# Substitutions in a helical minibinder against Mini-ribonuclease 3

Target, Mini-ribonuclease 3 from Bacillota (possibly a single domain): MFEDIIGNMRGDFDIKPIEVMNLQPLVLAYIGDAIYEAYVRTMLVVNKKTNVNMLHKMSVKFVKAKAQSDTVKRIMDRLTAEEQDVVRRGRNAKSATVPKHAEVTDYRYSTGYEALVGYLYLTKQTGRLMDILRMSVEDGSQE

Starting binder, 73 residues: HNEDETIEELLRELERTWYKLRKALDALEDVVERAEKNGDDDPEIDKEIKEIIREIARILREMAKLAAELARQ

This is the structural model for those sequences.
């Protein structure tokens, strides 16, 4: 299903893991944002448990900064040291404009989450990426 | 510096690619709307969903290629 979206990357680009580590964290987060949006939308449609209104509501529920922030905080102890380092780099990436302080922490953690997603995608760690994406959706459904 | 201009061009291409992704995601919404009106057992709906998913995969691959070029700047 969604594995077909991310598993069919093998032939068209060649990026070394060290090159991915050299990308700016905000670029990783930009890619991760696209991956997560695609995952959430595709999962909702393929499972046939949605309508247009629910698709919008559930997409926003999962992709908003607070939800991503809560997710990454909950899964942190299940990440490898390398994955935790990617999250930290995304959290610490400087932004020219930052919301009021009440949202700043959520925004920084969500950027860390998205950087992790982008990292796993670009390094072709498909199985691990799917584990992280499933944890993200299941955390939201449990509470 | 010419490298800075290349980086800006790659970032613009990344933005255009994200726009293509948004359009593909909107197409999924259109399929869901039609499925609601026609019922959920139309085999053409499943075919359209698969085609849109393949388009999404191509778009994500384009983003990865742009990221690879950015990494080499």
């Amino acid at each position: 299903m969604f594995e077909d979206i991310i598993g069919n990357m093998r032939g068209d680009f060649d990026i070394k893991p060290i090159e991915v580590m050299n990308l700016q964290p905000l670029v990783l987060a930009y890619i991760g944002d696209a991956i997560y949006e695609a995952y959430v939308r595709t999962m909702l449609v393929v499972n046939k448990k949605t309508n247009v209104n629910m698709l919008h509501k559930m997409s926003v529920k999962f992709v908003k900064a607070k939800a991503q922030s809560d997710t990454v905080k909950r899964i942190m102890d299940r990440l490898t040291a390398e994955e935790q380092d990617v999250v930290r780099r995304g959290r610490n990436a400087k932004s020219a404009t930052v919301p009021k302080h009440a949202e700043v922490t959520d925004y920084r953690y969500s950027t860390g989450y998205e950087a992790l997603v982008g990292y796993l995608y670009l390094t072709k760690q498909t199985g691990r990426l799917m584990d992280i994406l499933r944890m993200s959706v299941e955390d939201g459904s449990q509470e | 510096h010419n490298e800075d201009e290349t980086i800006e061009e790659l970032l613009r291409e990344l933005e255009r690619t994200w726009y293509k992704l948004r359009k593909a995601l909107d197409a999924l919404e259109d399929v869901v709307e039609r499925a609601e009106k026609n019922g959920d057992d139309d085999p053409e709906i499943d075919k359209e969903i698969k085609e849109i998913i393949r388009e999404i995969a191509r778009i994500l691959r384009e983003m990865a290629k742009l990221a690879a070029e950015l990494a080499r700047q």

The site was a largely helical surface of the target. The binder's first helix ran from target Tyr30 past Asp33, Glu37 and Arg41 to Val45 and Val52. Its second helix lay against target Ile5, Met9, Ile35 and Tyr121, and the two helices met over target Ile31 and Ala34.

Nothing here rests on binding measurements; every structure and outcome is a computed prediction. Each variant was made from, and compared with, the best design up to that point, called the parent.

## Variant 1

With L14G, E33K and I53W, the binder was predicted to bind much more weakly, and the starting design remained the parent. In the first helix, Leu14 had rested on target Tyr30 and Ile31, whereas glycine kept only a backbone hydrogen bond to Tyr30. Lys33 still touched target Val52. In the second helix, Trp53 added target Met1, Val46 and a hydrogen bond to Thr42, but binder Glu29 and Val32 left target Val52. Lost leucine packing and the bulky indole were both plausible causes.

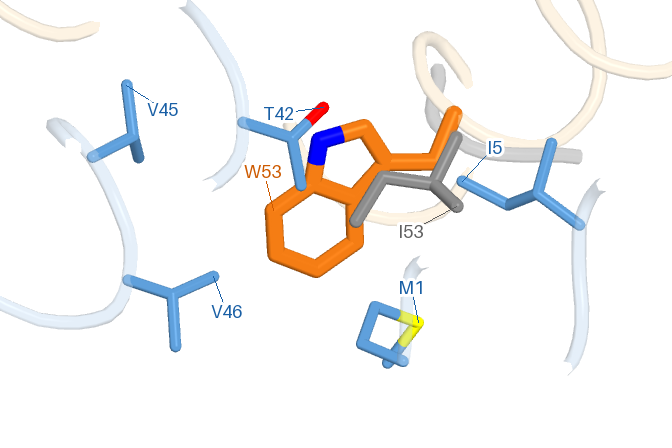
I53W near target Met1, Ile5 and Thr42, with the old side chain gray, the new one orange and target residues blue, as in all close-ups. These views use one predicted model apiece and draw its polar contacts as dashes; the discussion ignores those that don't recur across predictions.

## Variant 2

L14V, E29V and E36Q, all in the first helix, gave much weaker predicted binding. The shorter Val14 no longer reached target Ile31. Val29 stayed on target Val52 and Leu55 but could not make the glutamate's hydrogen bond to His56, and Gln36 lost a hydrogen bond to the backbone of target Val52. Both ends of the helix gave up contacts, so no single substitution could be blamed.

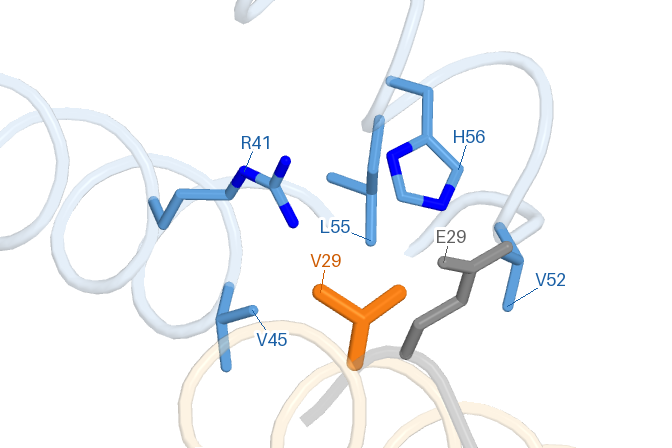
E29V beside target Val52, Leu55 and His56.

## Variant 3

The aromatic substitutions L14Y, L25Y and E33F were predicted to make the binder bind far more weakly. Tyr14 and Tyr25 hydrogen-bonded to the backbones of target Tyr30 and Ala38, respectively, but lost the leucines' contacts with Ile31 and Glu37. Phe33 left target Val52 and found no stable partner. The rings may have been too large for the space between the first helix and the target.

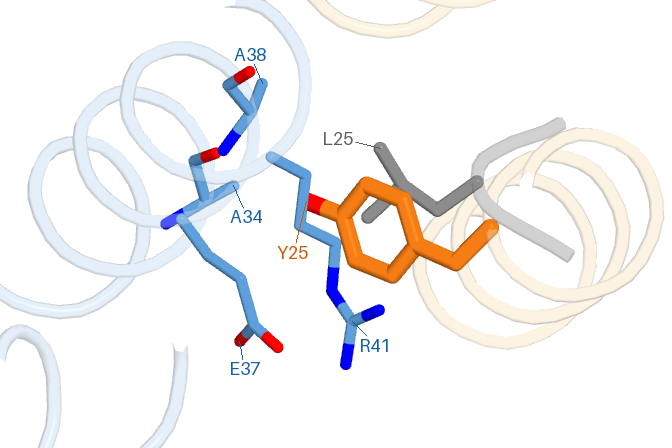
L25Y with target Glu37, Ala38 and Arg41.

## Variant 4

Combining E33V, L60F and A64G produced a variant predicted to bind more tightly, and it became the parent. In the middle of the second helix, Leu60 had touched target Ala34 and Ile35. Phe60 kept these and the backbone hydrogen bond to target Tyr121, while extending to Ile5, Met9 and Ala38, which suggested better filling of a hydrophobic pocket.

One turn along, Gly64 only grazed target Phe13 and Tyr121, where alanine had packed. Val33 stayed on target Val52, and binder Asp26 gained a salt bridge to target Arg41. The ring offered the most obvious explanation, though this variant did not isolate it.

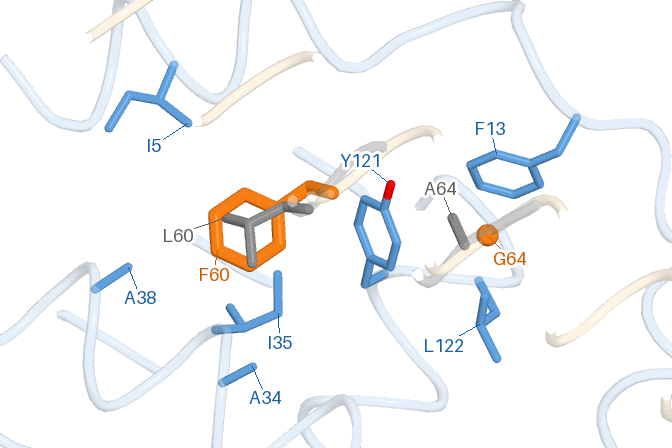
L60F and A64G among target Ile5, Phe13, Ile35, Ala38 and Tyr121.

## Variant 5

A variant carrying R22T, F60L and R61A was predicted to bind more weakly. Leu60 fell short of target Ile5 and Ala38. Next door, Ala61 lost the arginine's salt bridge to target Asp12 and its hydrogen bond to the Asn8 backbone. Binder Arg22 had only brushed the target, so the second-helix changes seemed the likelier source.

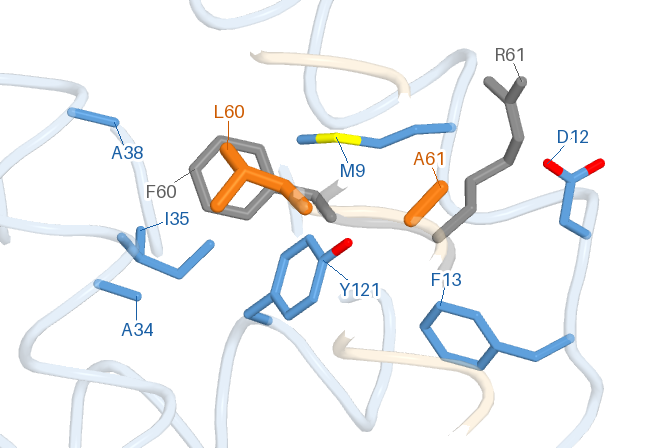
F60L and R61A with target Met9, Asp12, Ile35 and Ala38.

## Variant 6

L11H and E36F left predicted binding about the same and were not retained. Binder position 11 scarcely touched target Val27 with either side chain. Phe36 lay against target Lys49, which the glutamate had only skimmed, but this peripheral contact brought no evident benefit.

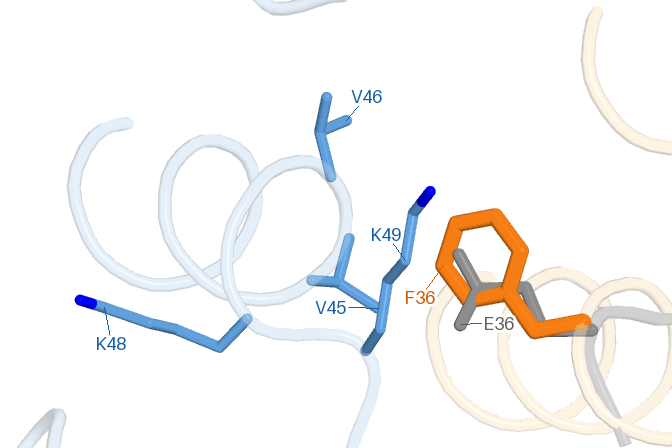
E36F next to target Lys49.

## Variant 7

When L21V, L25I and L28V were introduced together, the model predicted much weaker binding. Val21 nearly lost target Ala34, Ile25 added target Glu37, and Val28 exchanged target Met1 for Val45. These modest shifts did not explain so large a drop. Beta-branched residues favor helices less than leucine does, so three on one face may have disturbed the first helix or its packing.

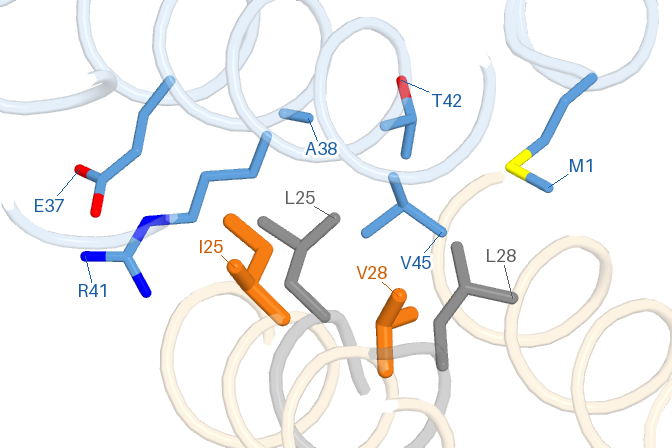
L25I and L28V near target Met1, Glu37, Arg41 and Val45.

## Variant 8

The pair E15D and F60V was predicted to bind more weakly than the parent. Asp15 gained a hydrogen bond to target Tyr30. Val60, however, lost target Ile5, Ala34 and Ala38, and binder Ile56 also came away from Ile5. The small side chain probably left the pocket underfilled.

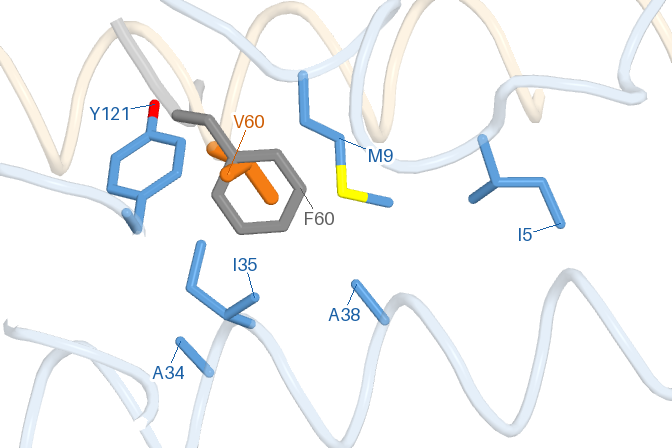
F60V among target Ile5, Met9, Ile35 and Tyr121.

## Variant 9

D41N with F60L also gave weaker predicted binding. Binder residue 41 sat in the loop between the helices and had no lasting target contact in either form, making this nearly a test of position 60 alone. Leucine kept the backbone hydrogen bond to target Tyr121 but packed only against Ile35, supporting the inference that the ring's wider reach mattered.

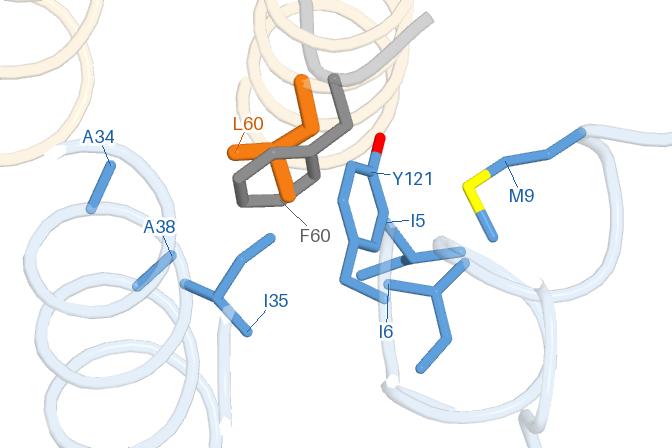
F60L with target Ile5, Met9, Ile35 and Ala38.

## Variant 10

For L28F, I53M and F60L, predicted binding was essentially unchanged, and the parent was kept. Leu60 again covered less than the ring, touching target Phe2 and Ile35. Met53 held target Met1 and Ile5 but lost Asp4. Phe28 spread from target Met1 onto Thr42 and Val45, and this extra packing may have offset the smaller residue at binder position 60.

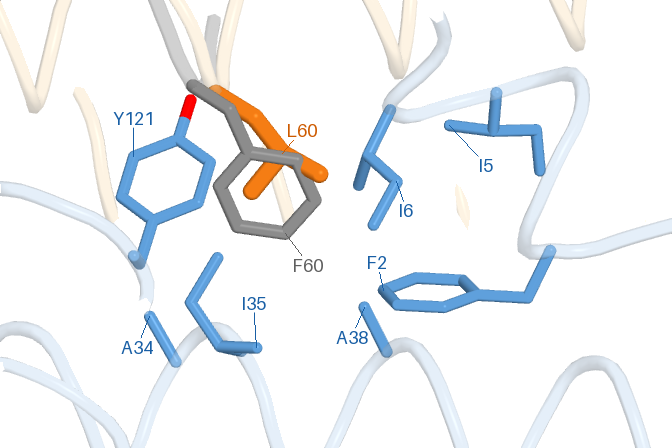
F60L near target Phe2, Ile5 and Ile35.

## Variant 11

I53L and A67M, both in the second helix, yielded a binder predicted to bind far more weakly. Leu53 traded target Asp4 for Thr42. Ala67 had touched only target Leu122, and methionine added Val27 and Ile31. Meanwhile, binder Trp18 left target Glu37 and binder Asp26 lost its salt bridge to target Arg41. The longer residue at 67 may have shifted the binder, although I53L could not be excluded.

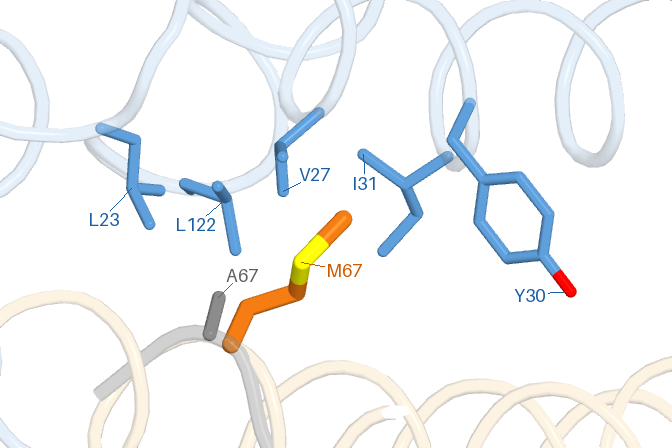
A67M with target Val27, Ile31 and Leu122.

## Variant 12

Together, E29D, F60V and R61Q weakened predicted binding. Asp29 kept the salt bridge to target Arg41 but lost Val45 and His56. Gln61 gave up the salt bridge to target Asp12 while hydrogen-bonding to the backbones of Asn8 and Arg10. Val60 packed only against target Met9 and Tyr121, again consistent with an underfilled pocket.

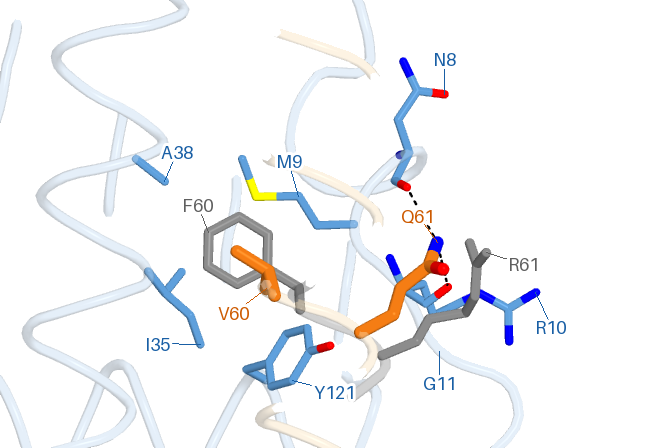
F60V and R61Q beside target Asn8, Met9, Arg10 and Tyr121.

## Variant 13

With W18K and M63F, the design was predicted to bind more tightly and was carried forward as the parent. In the first helix, Trp18 had lain across target Tyr30, Asp33, Ala34 and Glu37. Lysine kept Tyr30 and Ala34 and formed a salt bridge to Asp33, while binder Arg22 also paired with Asp33 and packed on Glu37. A flexible chain with a positive tip plausibly suited this partly nonpolar, partly acidic patch.

In the second helix, Phe63 added target Ile31 to the methionine's contact with Ala34, and binder Leu14 regained Ile31. Charge pairing, hydrophobic packing or both could have produced the gain.

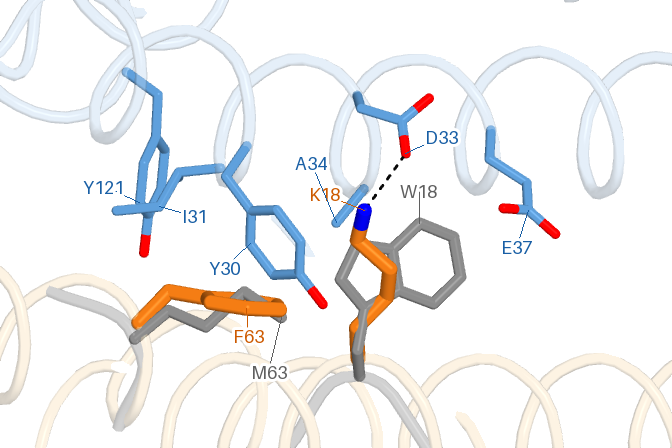
W18K and M63F with target Tyr30, Ile31, Asp33 and Ala34.

## Variant 14

E36R, I53M and R61A made no appreciable difference to predicted binding and were set aside. Arg36 hydrogen-bonded to the backbones of target Val45, Val46 and Lys48, and Met53 kept the isoleucine's partners. Ala61 touched only target Gly11, having lost the salt bridge to Asp12. Either that bridge mattered little or the other substitutions made up for it.

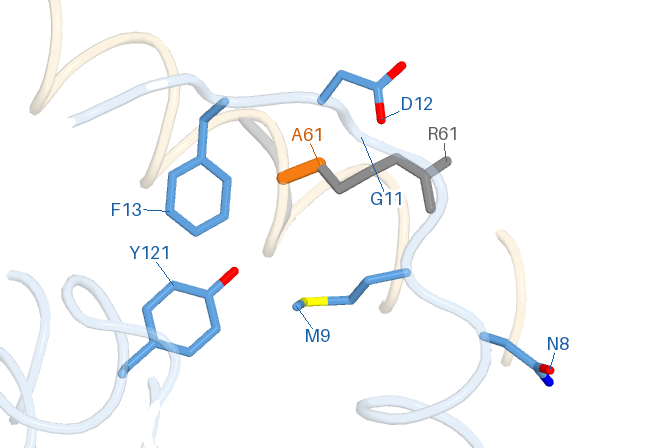
R61A near target Asn8, Gly11 and Asp12.

## Variant 15

The variant with E13G, R34N and I53M was predicted to bind about as tightly as the parent, which stayed in place. Binder positions 13 and 34 had no persistent target contacts before or after. Met53 packed against target Met1, Asp4 and Ile5 just as isoleucine had, suggesting that either side chain fitted.

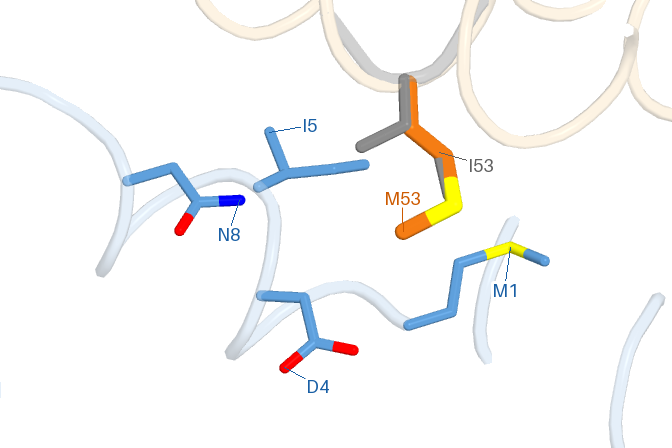
I53M with target Met1, Asp4 and Ile5.

## Variant 16

E36R and I53M alone brought no real change in predicted binding and were not adopted. The backbone hydrogen bonds of Arg36 to the target reappeared without benefit, perhaps because water competes well at an exposed edge. This variant differed from variant 14 only in keeping binder Arg61, so the salt bridge to target Asp12 appeared dispensable in this setting.

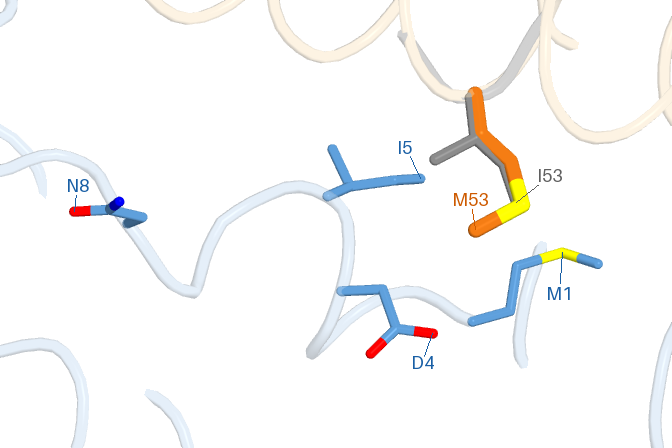
I53M beside target Met1, Asp4, Ile5 and Asn8.

## Variant 17

After F60I and A67L, the binder was expected to bind much more weakly. In this parent, Phe60 had reached target Phe2, Ile5, Ile6 and Ala38, all of which isoleucine lost. Leu67 added target Ile31, but binder Leu14 came off that residue, and binder Arg22 lost its salt bridge to target Asp33. An emptier pocket and crowding at position 67 may both have contributed.

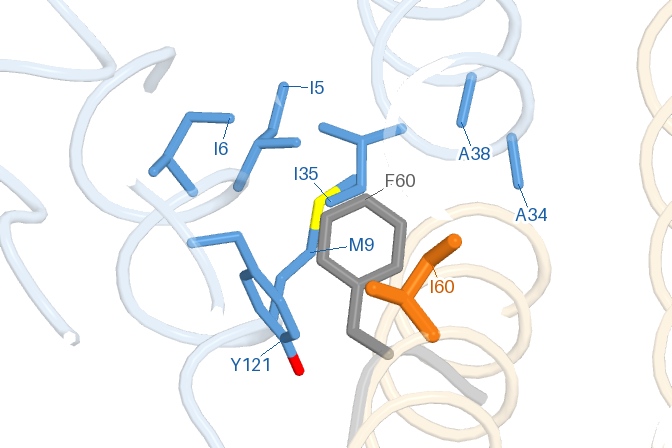
F60I among target Ile5, Ile6, Met9, Ile35 and Ala38.

## Variant 18

E9R, D30Y and E36R, all in the first helix, held predicted binding near the parent's level and were not kept. Arg9 made no steady target contact, and Tyr30, like the aspartate it replaced in the binder, only grazed target Val52. Arg36 again bonded to the target backbone around Val45, with no apparent gain.

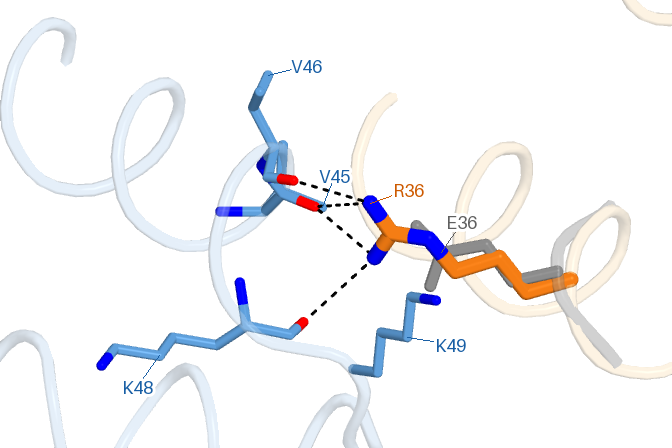
E36R with target Val45, Val46, Lys48 and Lys49.

## Variant 19

With D30Y and K47R, predicted binding stayed much the same, so the parent stood. Binder position 30 remained marginal to target Val52, and position 47 in the second helix had no stable target partner with either residue. A new salt bridge from binder Glu36 to target Lys49 made no evident difference.

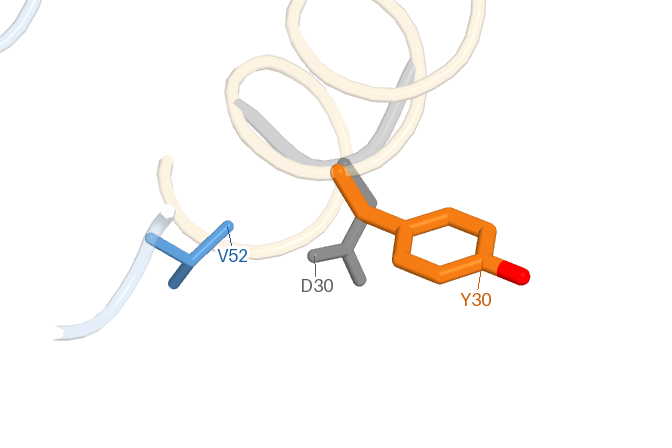
D30Y near target Val52.

## The resulting design

The best design was variant 13, which carried W18K, E33V, L60F, M63F and A64G. It was predicted to bind much more tightly than the starting binder, with a confidently modelled interface.

Final binder: HNEDETIEELLRELERTKYKLRKALDALEDVVVRAEKNGDDDPEIDKEIKEIIREIARIFREFGKLAAELARQ

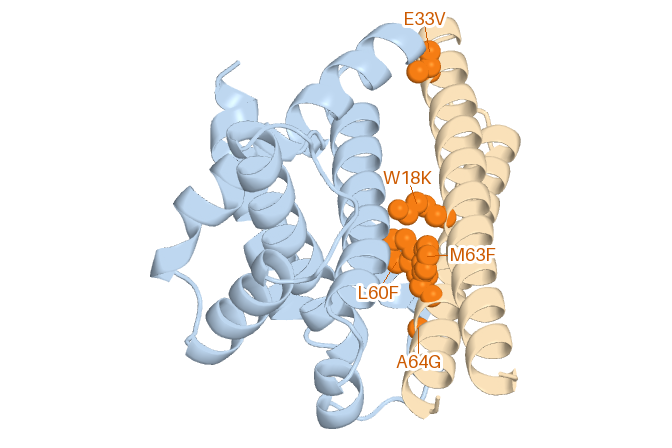
The whole final complex, with the target pale blue, the binder pale orange and side chains that differ from the start as orange spheres.

## What this target wants from a binder

The predictions favored phenylalanine at binder position 60, filling the pocket lined by target Phe2, Ile5, Ile6, Met9, Ile35, Ala38 and Tyr121. Smaller aliphatic residues accompanied weaker predicted binding, except for leucine combined with L28F and I53M. Also favored, as a pair, were Phe63 over target Ile31 and Ala34 and Lys18 beside target Asp33. In that design, binder Arg22 met target Asp33 and Glu37, while binder Asp26 and Glu29 met target Arg41, matching the charges along the target helix.

The predictions supported keeping leucine at binder positions 14, 21 and 25, isoleucine or methionine at 53, and alanine at 67. They argued against several beta-branched substitutions on the first helix's contact face and against larger residues at 67, though these were only tested in combinations. Changes at binder positions 9, 11, 13, 30, 34, 36 and 47 offered no predicted gain, and Arg61 appeared replaceable. Overall, the predictions favored a well-filled hydrophobic center with complementary charges beside it, and gave little reward for extra contacts at the rim.